Shaping a minibinder against a DUF2383 domain-containing protein

A lone tyrosine is the only aromatic residue in a helical site on the DUF2383 domain-containing protein from Marinobacterium. Together with several leucines and a methionine, it presents a nonpolar surface bordered by charged side chains. All structures and binding effects described here come from computation, and none has been measured.

The target sequence is: MLEARDSQVVNELIAVCVDGARFYETAAREVEDSELRILFREMGSTRQTIAEALAHKLKELGYEPDISGTLAGRMKQLYTELRARLADNGDQRYIADLESLEANALHDFKLSTHKVKSTRVAQELANHLATIQLSHDQLRALKQTRLDRI

The starting minibinder, of 92 residues, is: SKEERDMDLFQKMYELLRMIVDNAPPSMKELNKRIDRLAKMVKKGIDKLKGASGEEAEKIRKELKEISREALEAVLEYFEKMKKREEEKARQ

Here is the predicted structure of the unmutated complex.
């Protein structure tokens, strides 16, 4: 049984995923490294898939999903792009910023899994934790590998 | 081209600054005034760049990039103040 509070928590996570997908698409357009471009597009697609899965779950349970993203997310996306384009090491800046974005998303999903009262919703959120953890681990490793080469 | 990429950068800078100015809460009046001034400087520089070429255009691009870096510092301060505002609301 889904409560209104649980649906609100899920919609907040949908916004996190939509905003994240937009960050990845911006980064993919702007990075010079073609392997990073491919990786960021794949990571963005993964985030969009999570958003769609959460939206589908809400619809199954009788609630309307909100897939629009946020104004604050758009502002942060522009800020990140502009900071990277004005920096001497723009590709590295995107890696660092996306690693931080993934850490925050992972935290939000973990916290929300404990906050929701519906066992079915908690399981749905938990099913995505491994994917988000993997994305964060990949960016963290990539960030460290490029620093070690300096 | 590099010139087209720079113009795109400056137009996006203006867009970001306008979004903040148009949506900043009243409690950020002084920071918003600073960001509004920076937005006007960016817009003026963009307009001047459209009428310039060669060495003059490169001087304007350099000035716009310096203004843009200052603007990003103000935007970061905006984000930090918004974060503190959210934290205070959570404690209440």
């Amino acid at each position: 049984m889904l409560e209104a509070r649980d649906s609100q928590v899920v919609n907040e996570l949908i916004a996190v995923c939509v905003d994240g997908a937009r960050f990845y698409e911006t980064a993919a357009r702007e990075v010079e490294d073609s392997e990073l471009r491919i990786l960021f597009r794949e990571m963005g697609s993964t985030r969009q898939t999570i958003a769609e899965a959460l939206a589908h779950k809400l619809k199954e349970l009788g609630y309307e999903p909100d897939i629009s993203g946020t104004l604050a997310g758009r502002m942060k996306q522009l800020y990140t792009e502009l900071r990277a384009r004005l920096a001497d090491n723009g590709d590295q800046r995107y890696i660092a910023d996306l690693e931080s974005l993934e850490a925050n998303a992972l935290h939000d999903f973990k916290l929300s899994t404990h906050k929701v009262k519906s066992t079915r919703v908690a399981q749905e959120l938990a099913n995505h934790l491994a994917t988000i953890q993997l994305s964060h681990d990949q960016l963290r490793a990539l960030k460290q590998t490029r620093l070690d080469r300096i | 081209s590099k010139e087209e990429r720079d113009m795109d950068l400056f137009q996006k800078m203006y867009e970001l600054l306008r979004m903040i100015v148009d949506n900043a809460p009243p409690s950020m009046k002084e920071l918003n005034k600073r960001i509004d001034r920076l937005a006007k400087m960016v817009k003026k520089g963009i307009d001047k760049l459209k009428g310039a070429s060669g060495e003059e255009a490169e001087k304007i691009r350099k000035e716009l990039k310096e203004i843009s870096r200052e603007a990003l510092e103000a935007v970061l301060e905006y984000f930090e103040k918004m974060k503190k505002r959210e934290e205070e609301k959570a404690r209440q």

The binder engages the site through helices 1 and 3. On helix 1, its Leu16 lies against target Met75, Leu78, Tyr79 and Leu82, while its Asp8, Lys12 and Glu15 form salt bridges with target Arg85, Glu81 and Arg74, respectively. On helix 3, its Leu72, Val75, Leu76 and Phe79 gather around target Tyr79. Each design mutates the incumbent, meaning the best binder so far, and is compared with it.

1. M13W+F79E scores below the starting design, which remains the incumbent. Binder Trp13 touches target Leu82 as the methionine does, but Glu79 keeps only target Tyr79, giving up the phenylalanine's contacts with Met75 and Lys76. Binder Leu16 and Leu72 also lose target Leu82. Crowding by the tryptophan and a charge on a nonpolar surface are both plausible costs.

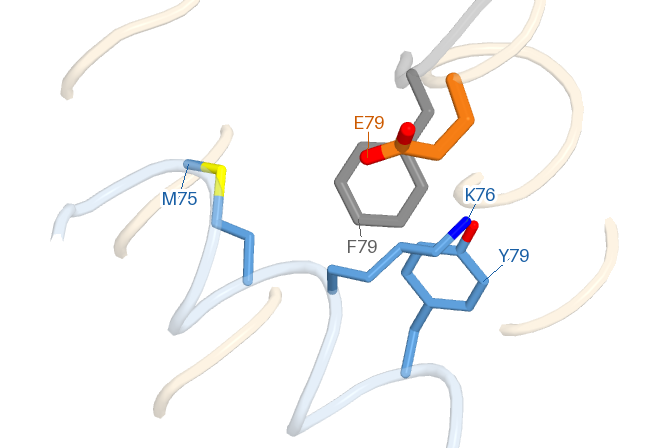
F79E is shown beside target Met75, Lys76 and Tyr79, with the old side chain gray, the new one orange and the target's residues blue. Dashes in these pictures mark polar contacts in a single prediction; the text follows the consensus of the predictions, so the two can differ.

2. L9M+F79M scores about level with the incumbent and is not retained. Binder Met9 keeps the leucine's contacts with target Arg85 and Leu86 but loses Leu82, and binder Met79 holds target Tyr79 while releasing Met75 and Lys76. Both replacements are nonpolar, which may explain why the reduced packing is tolerated.

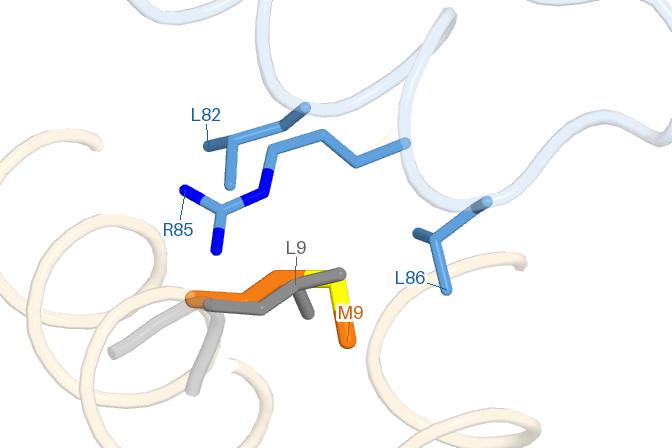
L9M is shown with target Leu82, Arg85 and Leu86.

3. M28L+F79M also scores roughly even, leaving the incumbent in place. Binder position 28 lies in a loop and makes no lasting contact as either residue. Binder Met79 again touches only target Tyr79. Together with design 2, this suggests that an aromatic ring is dispensable at binder position 79 when a sizeable nonpolar side chain replaces it.

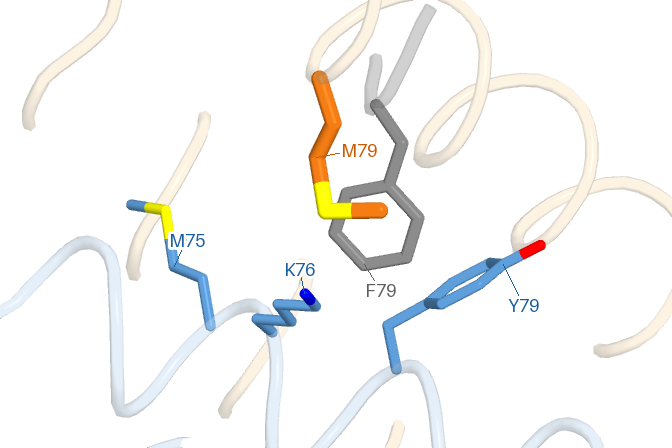
F79M appears beside target Met75, Lys76 and Tyr79.

4. R69Y+E73D scores above the starting design and becomes the incumbent. On binder helix 3, Arg69 only grazes target Leu86, whereas Tyr69 rests against it and hydrogen-bonds to its backbone, a dual role suited to a ring bearing a hydroxyl. Binder Asp73 forms a salt bridge with target Arg83 that the longer glutamate does not sustain. Binder Leu9 loses target Leu82. Either mutation, or both, could supply the gain.

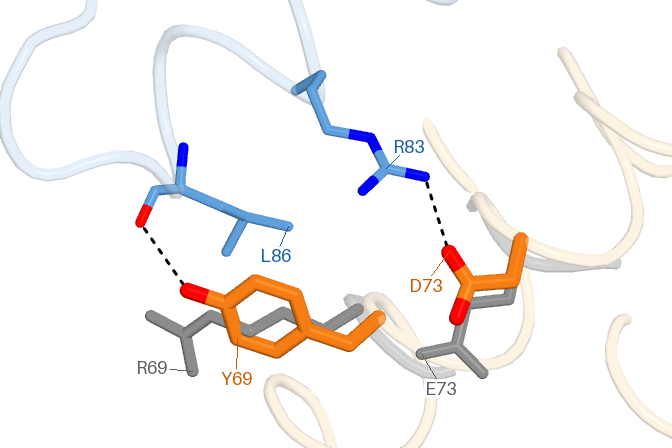
R69Y+E73D is shown with target Arg83 and Leu86.

5. With D73E+R85E, the design scores below the incumbent and is set aside. Restoring glutamate at binder position 73 removes the salt bridge to target Arg83, while the binder's own residue 85 has no stable contact before or after. The lost bridge is the likelier cause, implying that the acid's length matters, although the charge reversal could act at a distance.

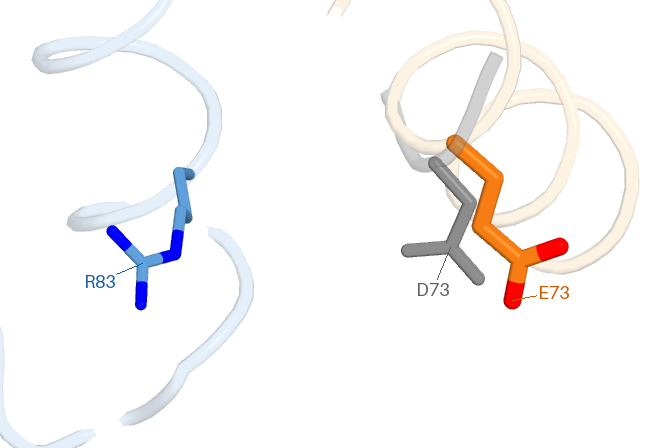
D73E appears next to target Arg83.

6. D8Q+L16W scores below the incumbent. Neutral Gln8 on the binder forfeits the aspartate's salt bridge to target Arg85, and binder Arg5 loses its backbone hydrogen bond with that residue. Binder Trp16 keeps the leucine's partners and adds a hydrogen bond to the backbone of target Met75, but binder Lys12 and Glu15 come away from target Leu78. The added bond apparently fails to offset these losses.

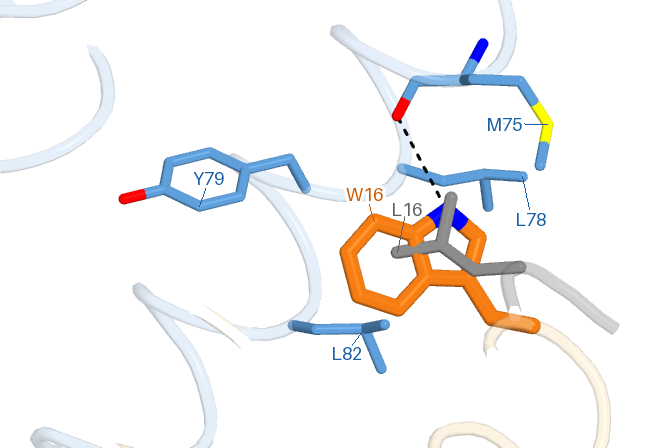
L16W is shown among target Met75, Leu78, Tyr79 and Leu82.

7. K12H+L16A scores far below the incumbent. Binder His12 touches target Leu82, in place of the lysine's salt bridge to Glu81 and contact with Leu78. Binder Ala16 reaches only target Leu78, leaving Met75, Tyr79 and Leu82. Helix 1 thus loses a charge pair and much of its central nonpolar packing together, and both probably contribute.

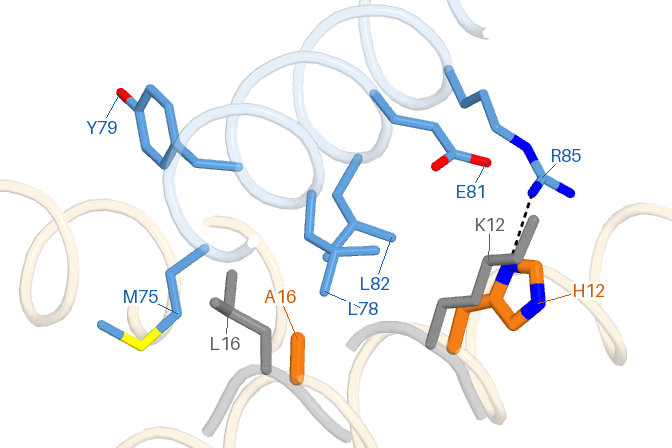
K12H+L16A is shown with target Met75, Leu78, Tyr79, Glu81, Leu82 and Arg85.

8. L9M+E15K scores above the incumbent, and both mutations are carried forward. Binder Met9 contacts target Arg85 and Leu86, just as the leucine does. Binder Lys15 gives up the glutamate's salt bridge to target Arg74 and its contact with Leu78, and binder Met19 also leaves Arg74. Elsewhere, binder Arg5 gains a salt bridge to target Glu30, while approaching the like charge of target Arg85. That new bridge may help, but the contacts at the mutated positions do not explain the gain.

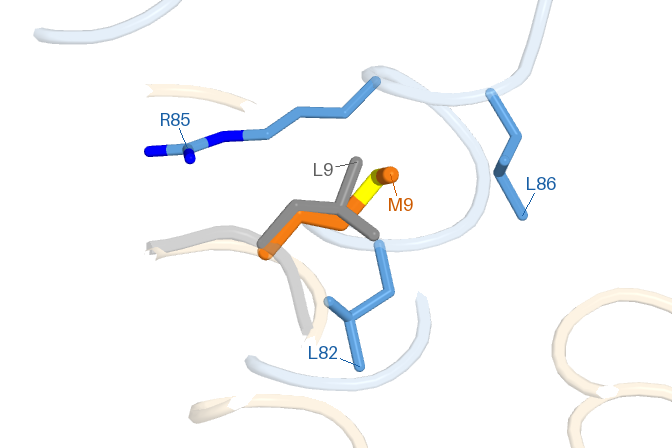
L9M appears beside target Leu82, Arg85 and Leu86.

9. The design carrying M13L+I20S scores above the incumbent and replaces it. Binder Leu13 preserves the methionine's contact with target Leu82. Binder Ser20 only brushes target Met75, against which the isoleucine sits, and binder Tyr78 now meets Met75 from helix 3. The smaller residue may make room for that ring, although its effect cannot be separated from the leucine's.

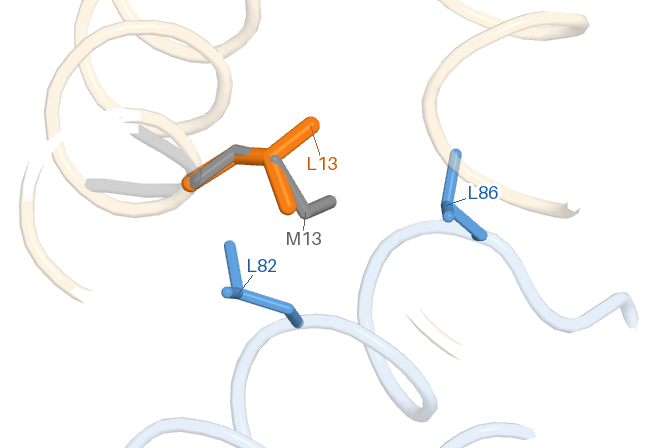
M13L is shown with target Leu82 and Leu86.

10. R5E+L13Y scores below the new incumbent. Binder Arg5 pairs with target Glu30, lies along target Arg85 and makes a backbone hydrogen bond with it; Glu5 retains only a glancing contact with Arg85. Binder Tyr13 still meets target Leu82, but binder Met9 loses target Arg85 and Leu86, and binder Tyr69 loses its hydrogen bond. Charge reversal and added bulk may each unsettle this end of the interface.

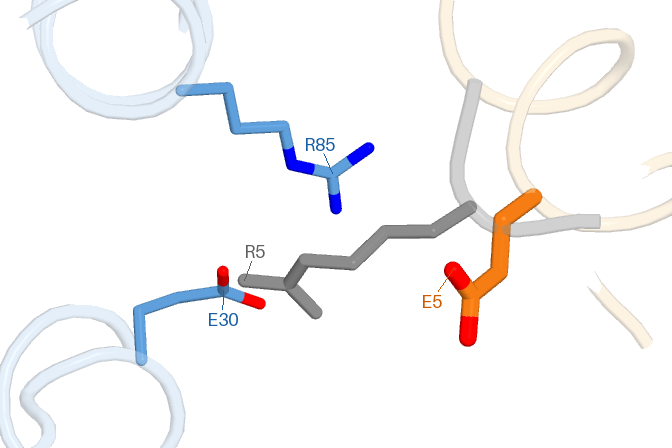
R5E appears with target Glu30 and Arg85.

11. L16F+L72S scores far below the incumbent, and the binder cannot be placed reliably on the target. In the incumbent, both binder leucines contact target Tyr79 and Leu82, one from each helix. Enlarging one while making the other small and polar plausibly disrupts the centre of the interface, but there are no dependable new contacts to confirm this.

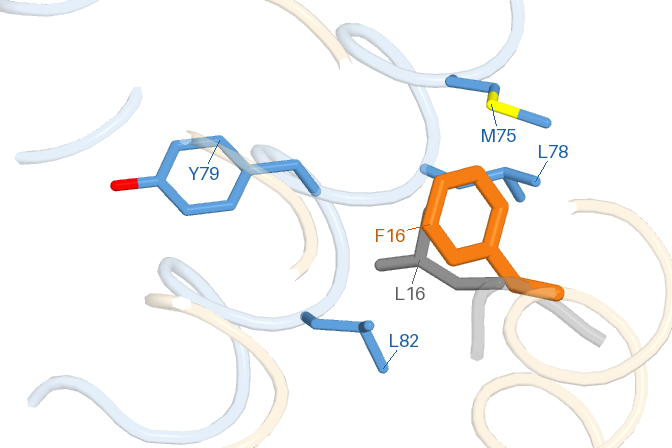
L16F is shown with target Met75, Leu78, Tyr79 and Leu82.

12. With S68N+L72K, the design scores below the incumbent. Binder Asn68 sits against target Leu86, which the serine scarcely reaches. Binder Lys72 keeps target Tyr79 and Arg83 and adds a backbone hydrogen bond with Tyr79, but loses Leu82. The binder also loses the Tyr69 hydrogen bond, the Asp73 salt bridge and the contact of Leu76 with target Tyr79. A positive charge beside target Arg83 seems a poor substitute for leucine.

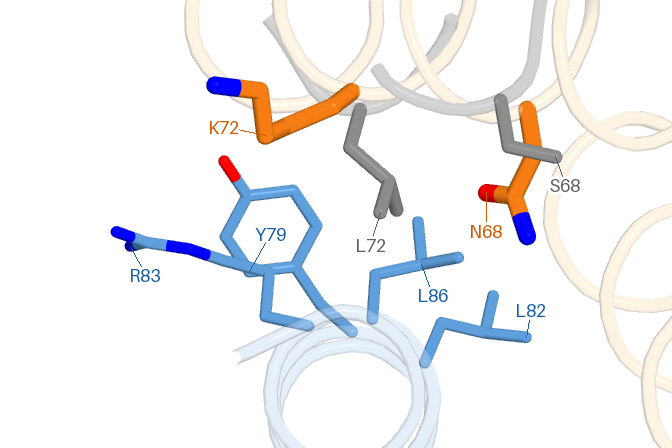
S68N+L72K appears among target Tyr79, Leu82, Arg83 and Leu86.

13. R5L+L16F scores below the incumbent. Binder Leu5 makes none of the arginine's interactions with target Glu30 and Arg85. Binder Phe16 retains the leucine's partners, yet binder Lys12, Met19 and Tyr78 lose target Leu78, Leu71 and Met75, respectively. As in design 6, a ring at position 16 may displace its neighbours, though both designs also sacrifice a salt bridge.

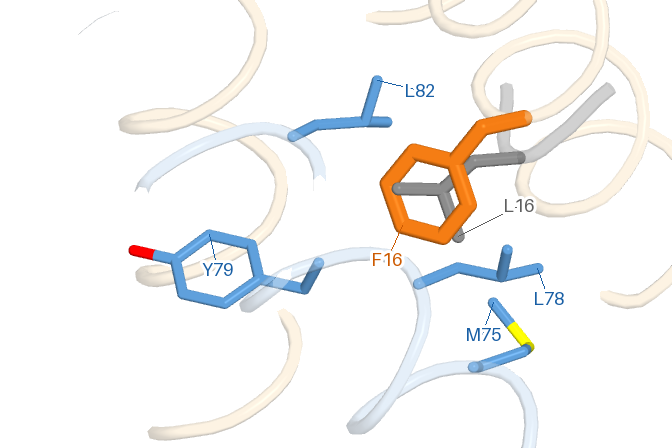
L16F appears beside target Met75, Leu78, Tyr79 and Leu82.

14. L72E+F79G scores far below the incumbent and yields no trustworthy model of the complex. The mutations remove two nonpolar binder side chains that flank target Tyr79, with Leu72 also meeting target Leu82 and Arg83, and Phe79 target Met75 and Lys76. Glutamate is costly to bury, and glycine offers no side chain and tends to destabilize helices, so either could be responsible.

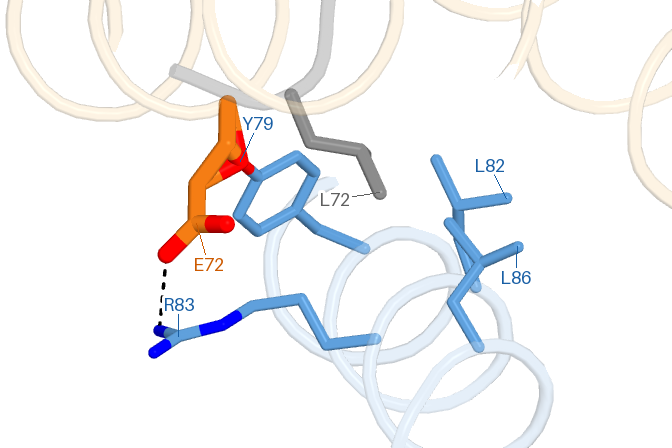
L72E is shown with target Tyr79, Leu82, Arg83 and Leu86.

15. The pair L13M+S20W scores far below the incumbent. Binder Met13 touches target Leu82, as the leucine does. Binder Trp20 settles against target Met75, which the serine hardly reaches, while binder Tyr78 and Phe79 both lose Met75 and binder Lys12 loses its packing against target Glu81. Since earlier incumbents carry Met13, suspicion falls mainly on the tryptophan, which may shut helix 3 out of this patch.

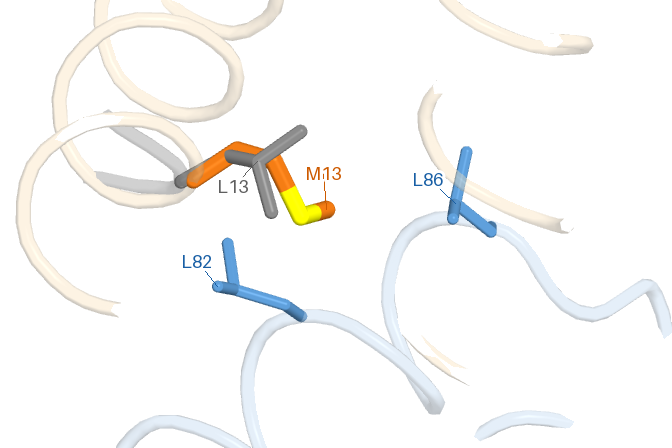
L13M appears beside target Leu82 and Leu86.

16. L16I+L72R scores far below the incumbent. Binder Ile16, branched closer to the backbone than leucine, keeps target Met75 and Leu78 but misses Tyr79 and Leu82. Binder Arg72 gains target Leu86 and a backbone hydrogen bond with Tyr79, yet also loses Leu82. The binder's Tyr69 hydrogen bond and Asp73 salt bridge disappear, as they do in design 12, and its Asn23 leaves target Leu71. Withdrawing both side chains from Leu82 probably contributes to the large decline.

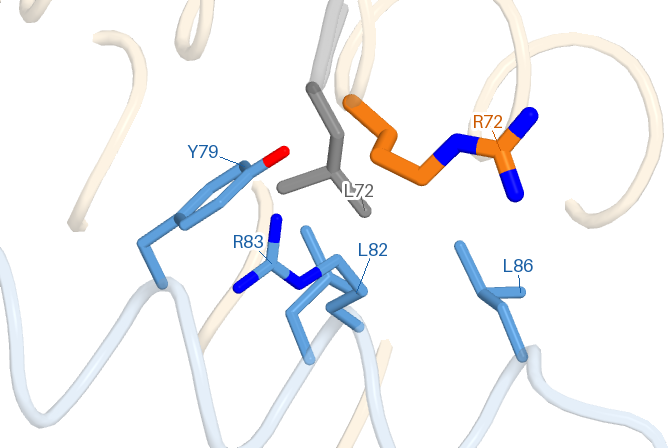
L72R is shown among target Tyr79, Leu82, Arg83 and Leu86.

17. With L13W+N23S, the design scores far below the incumbent. Binder Trp13 extends beyond target Leu82 to Tyr79 and Leu86, while binder Leu72 loses Leu82. Binder Ser23 only skims target Leu71 and Met75, whereas the asparagine rests on Leu71, and binder Met19 loses Leu71 too. The tryptophan may intrude on existing packing while the serine loosens the edge of the site.

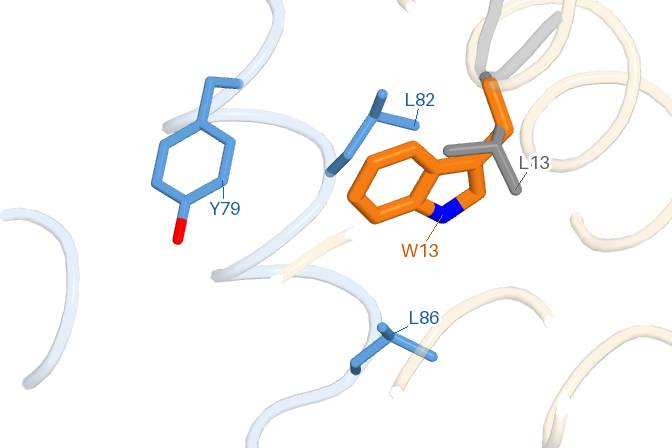
L13W appears with target Tyr79, Leu82 and Leu86.

The best binder overall is design 9, which accumulates R69Y+E73D, L9M+E15K and M13L+I20S. It scores far above the starting design, and its interface is predicted with confidence.

Its sequence is: SKEERDMDMFQKLYKLLRMSVDNAPPSMKELNKRIDRLAKMVKKGIDKLKGASGEEAEKIRKELKEISYEALDAVLEYFEKMKKREEEKARQ

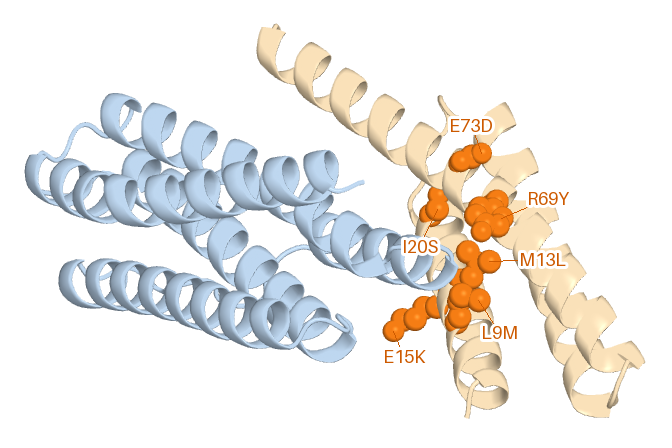
The whole final complex is shown with the target pale blue, the binder pale orange and the side chains that differ from the start as orange spheres.

The predictions favor a closely fitted nonpolar centre over target Met75, Tyr79 and Leu82. Leucines at binder positions 16 and 72 appear to carry it, supported by binder Leu13, Val75, Leu76 and Tyr78. Binder position 79 accepts phenylalanine or, in the starting background, methionine. A small residue at binder position 20 seems to leave target Met75 open to helix 3, while binder Met19 and Asn23 cover target Leu71.

Around this centre, the predictions favor matched charges: binder Arg5 with target Glu30, binder Asp8 with target Arg85, binder Lys12 with target Glu81, and binder Asp73 with target Arg83. The bridge to target Arg74 appears dispensable. Target Leu86 is well served by a nonpolar residue at binder position 9 and by binder Tyr69, which meets both its side chain and its backbone.

The changes to avoid in the binder are aromatic bulk at positions 13, 16 and 20, alanine or isoleucine at 16, polar or charged residues at 72, and glutamate or glycine at 79. Because the mutations come in pairs, each of these preferences remains an inference. Taken together, they suggest that predicted binding gains little from a new contact that comes at the expense of the packing around it.